Mutations in a nanobody designed against a FeoA-like protein

The target was a ferrous iron transporter FeoA-like domain-containing protein from Actinomycetes, with this sequence: MNALSLAKAPIGQPLTLVRAEGTPESCRRLSALGIRRGAQVLLMHTTAGGGRVMQVAGSRIALDRSMLGKLFVEPAPCDDDLGGTAA

The starting binder was a nanobody (VHH) of 119 residues: EVQLLESGGGEVQPGGSLRLSCAASGFTVSKYLMSWYRQAPGKQREWVSVIFPDGSTDYAESVKGRFTISRDNAKNTLYLQMSSLRAEDTAVYYCAKIYPRGGRIIHRWGQGTLVTVKP

Predicted starting complex, target first:
Amino acid sequence: MNALSLAKAPIGQPLTLVRAEGTPESCRRLSALGIRRGAQVLLMHTTAGGGRVMQVAGSRIALDRSMLGKLFVEPAPCDDDLGGTAA
Amino acid sequence: EVQLLESGGGEVQPGGSLRLSCAASGFTVSKYLMSWYRQAPGKQREWVSVIFPDGSTDYAESVKGRFTISRDNAKNTLYLQMSSLRAEDTAVYYCAKIYPRGGRIIHRWGQGTLVTVKP
């Protein structure tokens, strides 16, 4: 299993969320933001204090380091563009 | 229409260098996350490097210190400078535009350019 904490994941590699740790209430809040199992995420930049800005569900969301440590990801599939490569 | 055209691949000796190019059309390279991937025979396509609109970069651990991603915004072209090449770097190299769509992260690929590091 190649699950990796979002706190340690590479910036700029598309990822799939596979697990979120926390209370049911915190997981519900994340899900309302689109942060749920199966969501594709893209880490954009780190912030001061070890947080990260990420692209998820069409939005950019800042998460602090504590929250990032509770989210686990794997590399996203690389061929999502249905053969839409240039001719 | 978005198009990506890779070039610069070829055969090199171990320890050699190559520079790959990816000419882009239909979009502005500097406005998007641009990336290099590679695919060795019989393996899954793997991420190599990324450059962000703000110019910041990151690399797969296996290529750090040996490969450099860059771009020329006037030519709308992405580059990968490869040095200290090893046999395990043999692969078809693809450039990719990476962007969000409908809650997903989409790769738009070029056709690839082959790099062969001969023993």

The site on the target comprised strand residues Q40 to H45 and Q55, the loop from P10 to P14, and an acidic loop from P77 to D81. Numbering runs sequentially along each chain and follows no antibody scheme. Nothing here was measured: the structures and the binding outcomes alike were predictions. Each mutant was made from the running best and compared with it. At first this was the starting design, which could not be placed on the target with confidence.

The first mutant carried V50L, which lengthened a binder valine in CDR2 whose partners on the target were unknown. Predicted affinity fell, and V50 stayed. Leucine adds a carbon and moves the branch point away from the backbone, but the mutant's pose was too uncertain to show why that mattered.

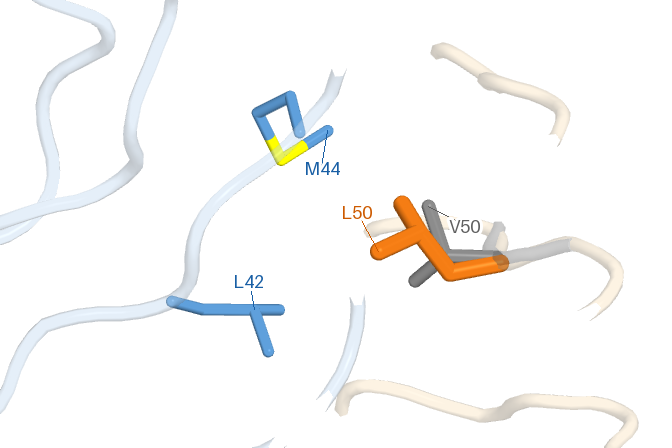
V50L near target L42 and M44, with the old binder laid onto the new pose, the old side chain in gray, the new one in orange and target residues in blue. Here and below, any dashes link polar atoms that lie close in one sampled model; some don't hold up in repeat predictions, and the text doesn't count them.

In CDR1, L33V shortened a leucine that likewise had no assignable contacts. This mutant underperformed in silico and was set aside. A loss of hydrophobic reach was one possible cause, though there was no dependable pose to check it against.

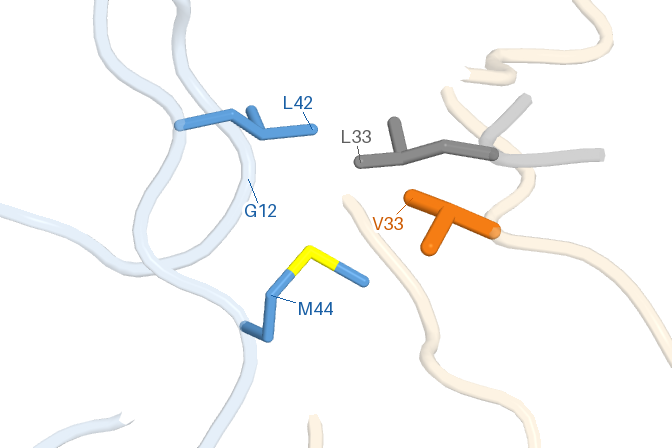
The binder mutation L33V, with target G12, L42 and M44.

R104M exchanged a CDR3 arginine, its partners undefined, for a long but uncharged side chain. The change was expected to reduce affinity, so the arginine remained. The complex was still poorly defined, and I could not tie the result to any particular interaction.

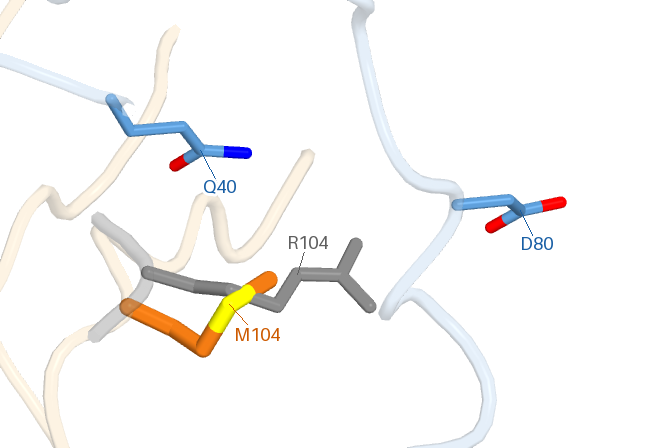
The binder mutation R104M, with target Q40 and D80.

P100S replaced a CDR3 proline whose place against the target was unsettled. It was expected to hurt binding and was dropped. Serine allows the backbone more freedom than proline and may have loosened the loop, an inference from chemistry alone.

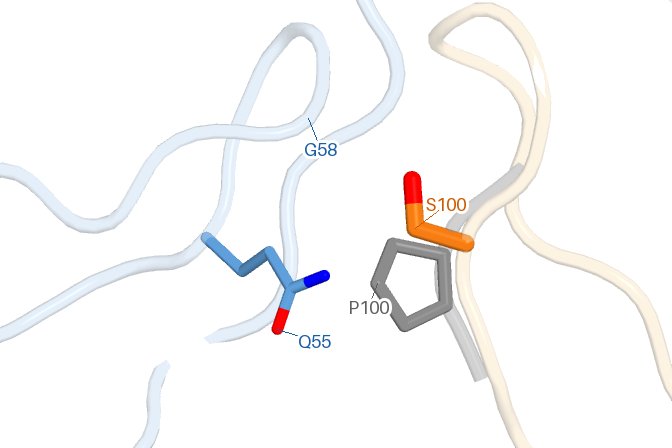
P100S in the binder, shown with target Q55 and G58.

I98V removed a methyl group near the beginning of CDR3, where the isoleucine had no established contacts. Predicted affinity went down, and I98 was retained. The valine mutant could not be placed reliably either, leaving the result unexplained.

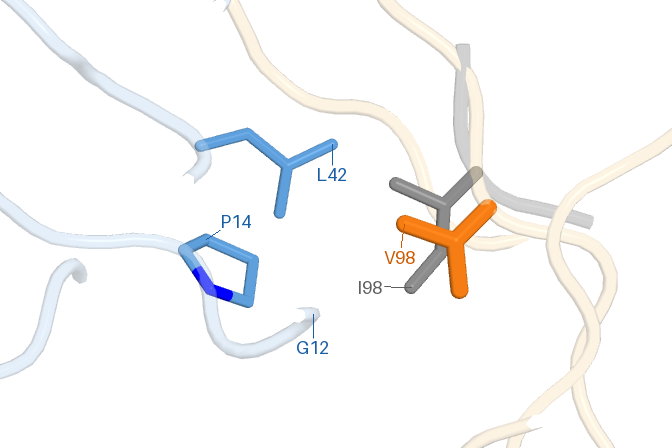
I98V in the binder, shown with target G12, P14 and L42.

I98F put an aromatic ring in place of the same isoleucine. It too underperformed the starting design in silico, and gave no trustworthy pose. With a smaller and a larger side chain both disfavored, this position may have suited the size and shape of isoleucine.

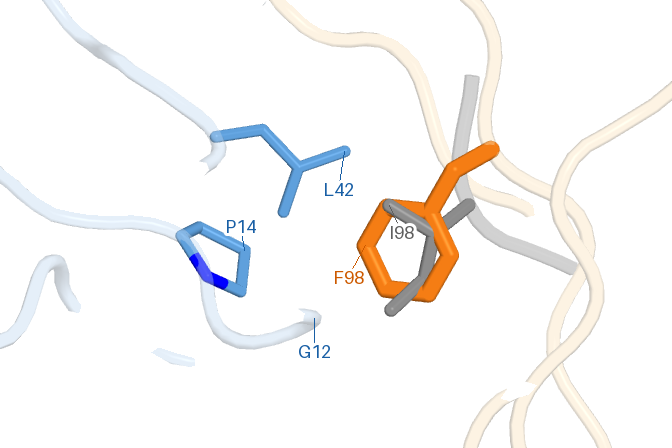
I98F in the binder, shown with target G12, P14 and L42.

Further along CDR3, I105N turned another isoleucine of uncertain contacts into a polar amide. The mutation was expected to reduce affinity and was not kept. Losing nonpolar surface could have been the cost, but the model was too doubtful to confirm it.

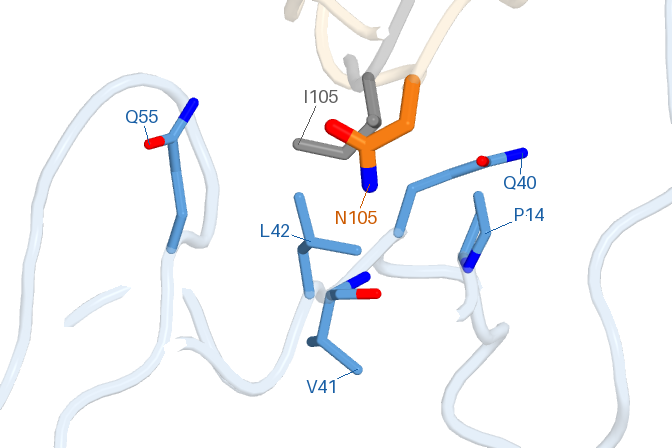
The binder's I105N mutation, with target P14, Q40, V41, L42 and Q55.

I105P gave that position a proline, which restricts the backbone and removes its amide hydrogen. Predicted affinity fell, leaving the running best unchanged. Without credible contacts, a backbone effect could not be separated from the loss of the isoleucine side chain.

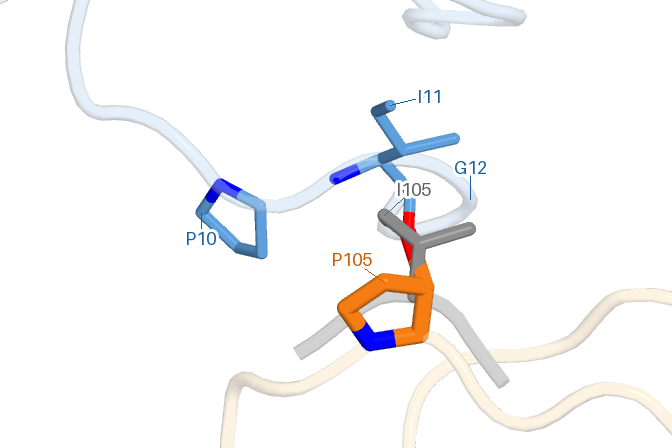
I105P near target P10, I11 and G12, with the old binder laid onto the new pose.

I105L kept the size and hydrophobicity of the isoleucine and changed its branching. The mutant underperformed in silico and was discarded. Its placement remained unclear, although the result suggested that hydrophobicity was not all that counted here.

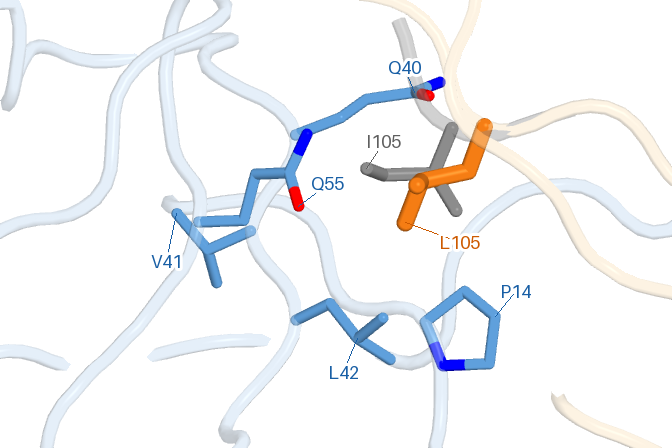
The binder's I105L mutation, with target P14, Q40, V41, L42 and Q55.

Back in CDR2, V50H substituted a polar ring for the valine, which still had no defined partners. This was expected to hurt binding, and V50 again stayed. No reliable pose emerged, but both replacements tried here were larger than valine, so space may have been limited.

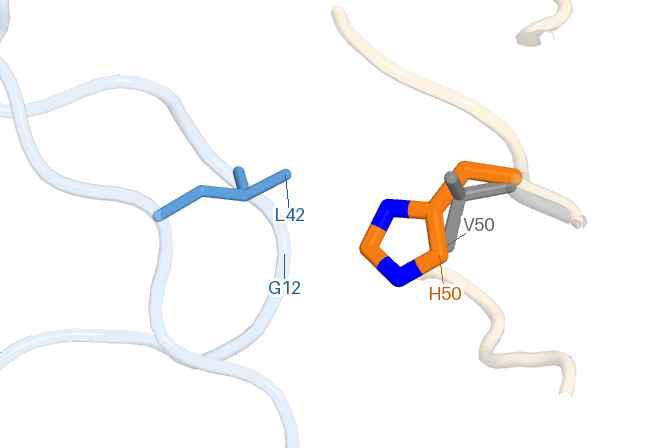
V50H near target G12 and L42, with the old binder laid onto the new pose.

I105V trimmed the CDR3 isoleucine by one carbon while preserving its beta branching. Predicted affinity dropped below that of the starting design, which remained the running best. Once more, the pose was too uncertain to supply a reason.

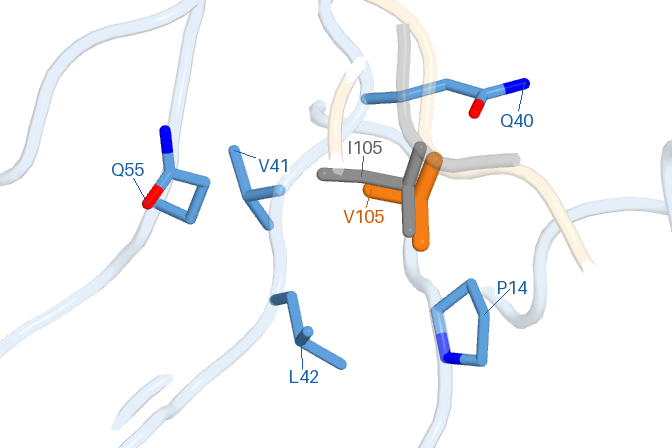
The binder's I105V mutation, with target P14, Q40, V41, L42 and Q55.

I105F replaced the same isoleucine with a larger, flat aromatic side chain. Predicted affinity rose, and this mutant became the running best. The nanobody now took a well-defined pose, with F105 lying against target P14, Q40, V41, L42 and Q55 and its backbone hydrogen bonding to Q40. The ring probably covered this patch between loop and strands in a way that isoleucine, asparagine, proline, leucine and valine, all smaller, could not. Proline, valine and leucine on the target, together with the methylenes of the glutamines, offered a suitable surface for it.

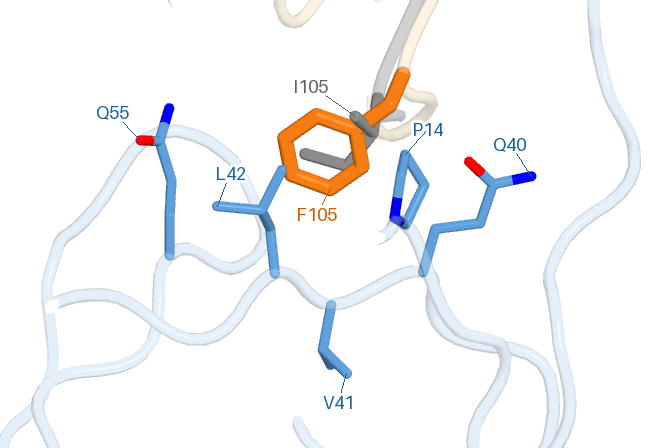
The binder's I105F mutation, with target P14, Q40, V41, L42 and Q55.

On the F105 background, R104T shortened the neighboring arginine, which had rested against target Q40 and formed a salt bridge with D79. The mutation was expected to reduce affinity and was not carried forward. Threonine still touched Q40, but the salt bridge was gone, and binder I106 lost its contact with target D80. Together with the earlier methionine result, this suggested a preference for a long, positively charged side chain beside the acidic loop.

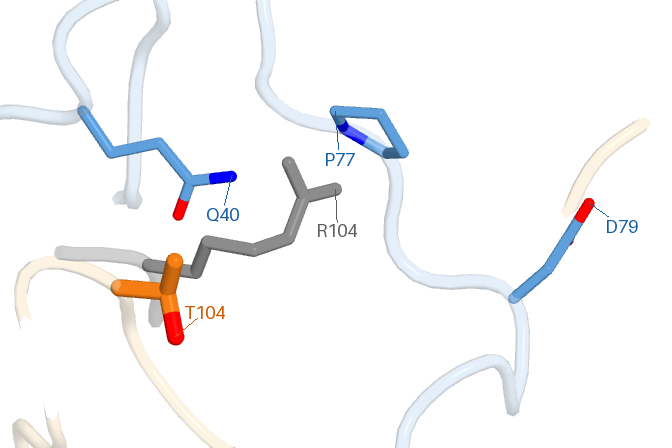
The binder mutation R104T, with target Q40, P77 and D79.

F52D placed a carboxylate in CDR2, where the phenylalanine had lain against target I11, G12, L42 and M44. The mutant underperformed the running best in silico, so F52 was kept. Aspartate still reached I11 and M44 but no longer met G12 or L42. Elsewhere, binder L33, H107 and W109 gained contacts with target M44, P14 and D80, respectively, while binder I106 lost D80. Those gains apparently did not make up for swapping a broad ring for a small charged group on a nonpolar surface, where shedding water is costly.

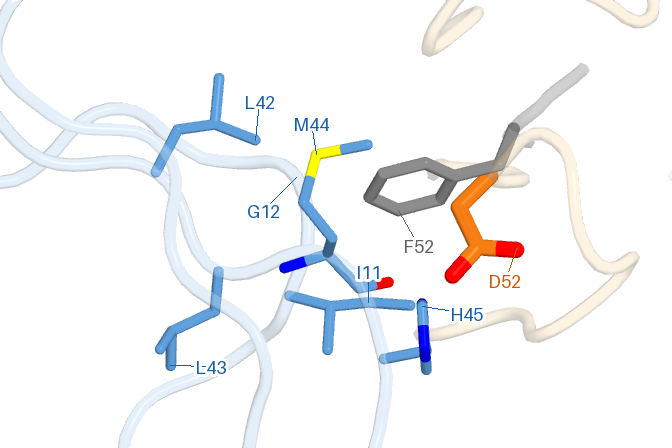
The binder mutation F52D, with target I11, G12, L42, L43, M44 and H45.

Also in CDR2, S56R put a long, basic side chain in place of a serine that had only grazed target I11. The change was expected to enhance affinity, and it joined I105F in the running best. R56 made a hydrogen bond to the backbone of target M44, presumably because arginine could reach a carbonyl that serine could not. The contact between binder I106 and target D80 disappeared here as well, so its loss was a poor explanation for the previous two outcomes.

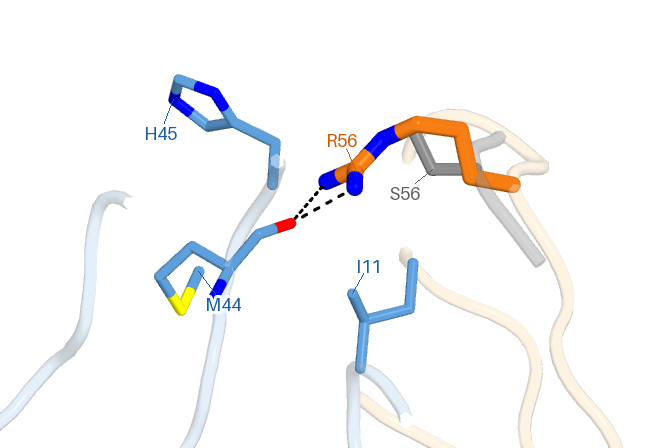
S56R in the binder, shown with target I11, M44 and H45.

R104P introduced a proline at the CDR3 arginine, which in the model of this running best leaned on target Q40 without the D79 salt bridge. Predicted affinity fell sharply, and R104 stayed. Proline only brushed Q40, although binder G102 gained a backbone-to-backbone hydrogen bond with target G58. Like methionine and threonine, proline removed a positive charge near the acidic loop. The contacts alone did not explain the larger penalty, which may have come from constraining the backbone immediately before F105.

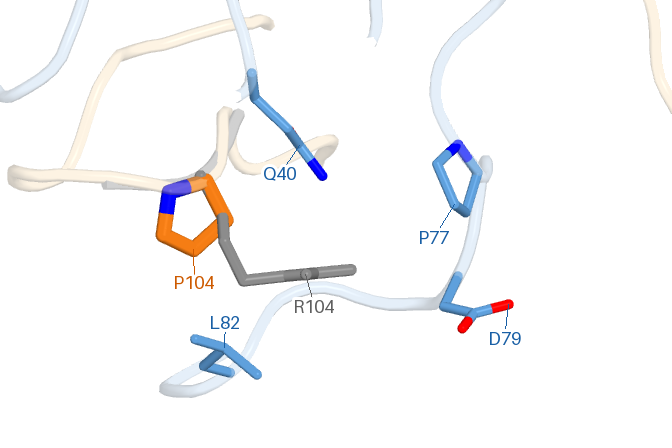
R104P in the binder, shown with target Q40, P77, D79 and L82.

D58N converted a CDR2 aspartate to its amide. The aspartate had touched target P10 and I11 and hydrogen bonded to the I11 backbone. This mutant outperformed the running best in silico and replaced it. N58 kept a hydrogen bond to the I11 backbone but lost the packing, so added contacts did not account for the gain. A neutral amide may simply have been easier than a carboxylate to accommodate beside this nonpolar stretch of loop.

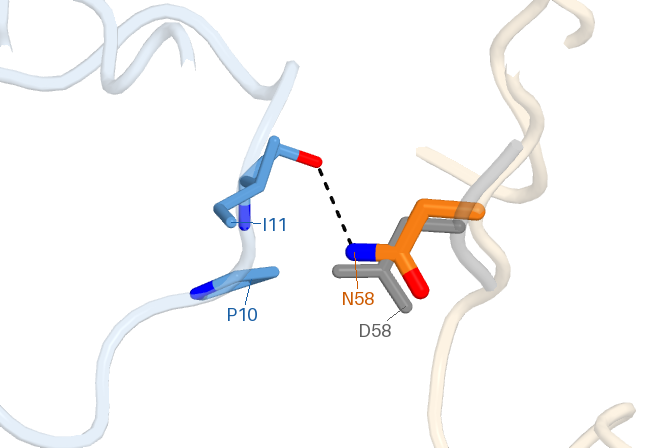
D58N in the binder, shown with target P10 and I11.

The best design overall carried I105F, S56R and D58N. It far outperformed the starting design in silico, and its interface was predicted with confidence. Its sequence was: EVQLLESGGGEVQPGGSLRLSCAASGFTVSKYLMSWYRQAPGKQREWVSVIFPDGRTNYAESVKGRFTISRDNAKNTLYLQMSSLRAEDTAVYYCAKIYPRGGRFIHRWGQGTLVTVKP

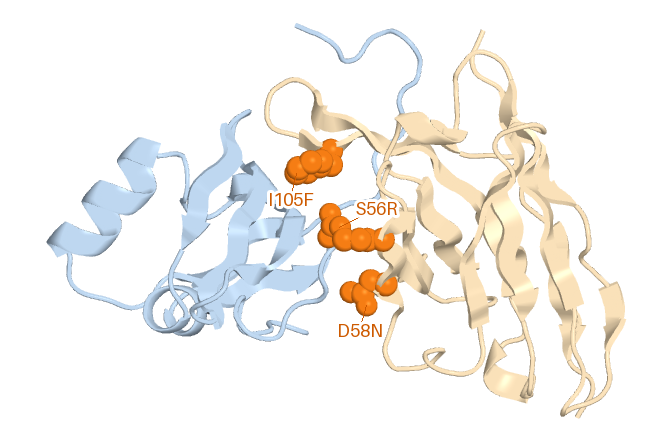
The whole final complex, with the target in pale blue, the binder in pale orange and the side chains that differ from the start as orange spheres.

Taken together, the predictions favored a binder that covered the target's largely nonpolar surface with two aromatic rings: F105 over P14, Q40 to L42 and Q55, and F52 over I11, G12, L42 and M44. Around them, binder L33 sat on target L42, V50 on G12 and I98 on P14. These aliphatic residues were preferred to every replacement tried, though only in comparisons made before the pose was well defined. In CDR2, the models also favored side chains that hydrogen bonded to the target backbone, a long arginine at 56 for M44 and a neutral asparagine at 58 for I11.

The target's acidic loop was met by basic and hydrogen-bonding groups. In the final model, binder R104 formed a salt bridge with D79, and binder R101 and R108 did so with D81. Binder Y99 and I106 also contacted D81, and the H107 backbone paired with those of D79 and D81. From the framework, Y37 met target C78, W109 met C78 and D80, and W47 lay on P10 and Q13 in the other loop. Of these binder positions only 104 was mutated, so the importance of the rest was inferred from the structure alone.

The predictions argued against smaller side chains at binder position 105, a carboxylate at 52 or 58, extra bulk at 50, a shorter residue at 33, a change of size at 98 and serine in place of P100. They also favored keeping the arginine at 104, where proline was expected to be especially damaging.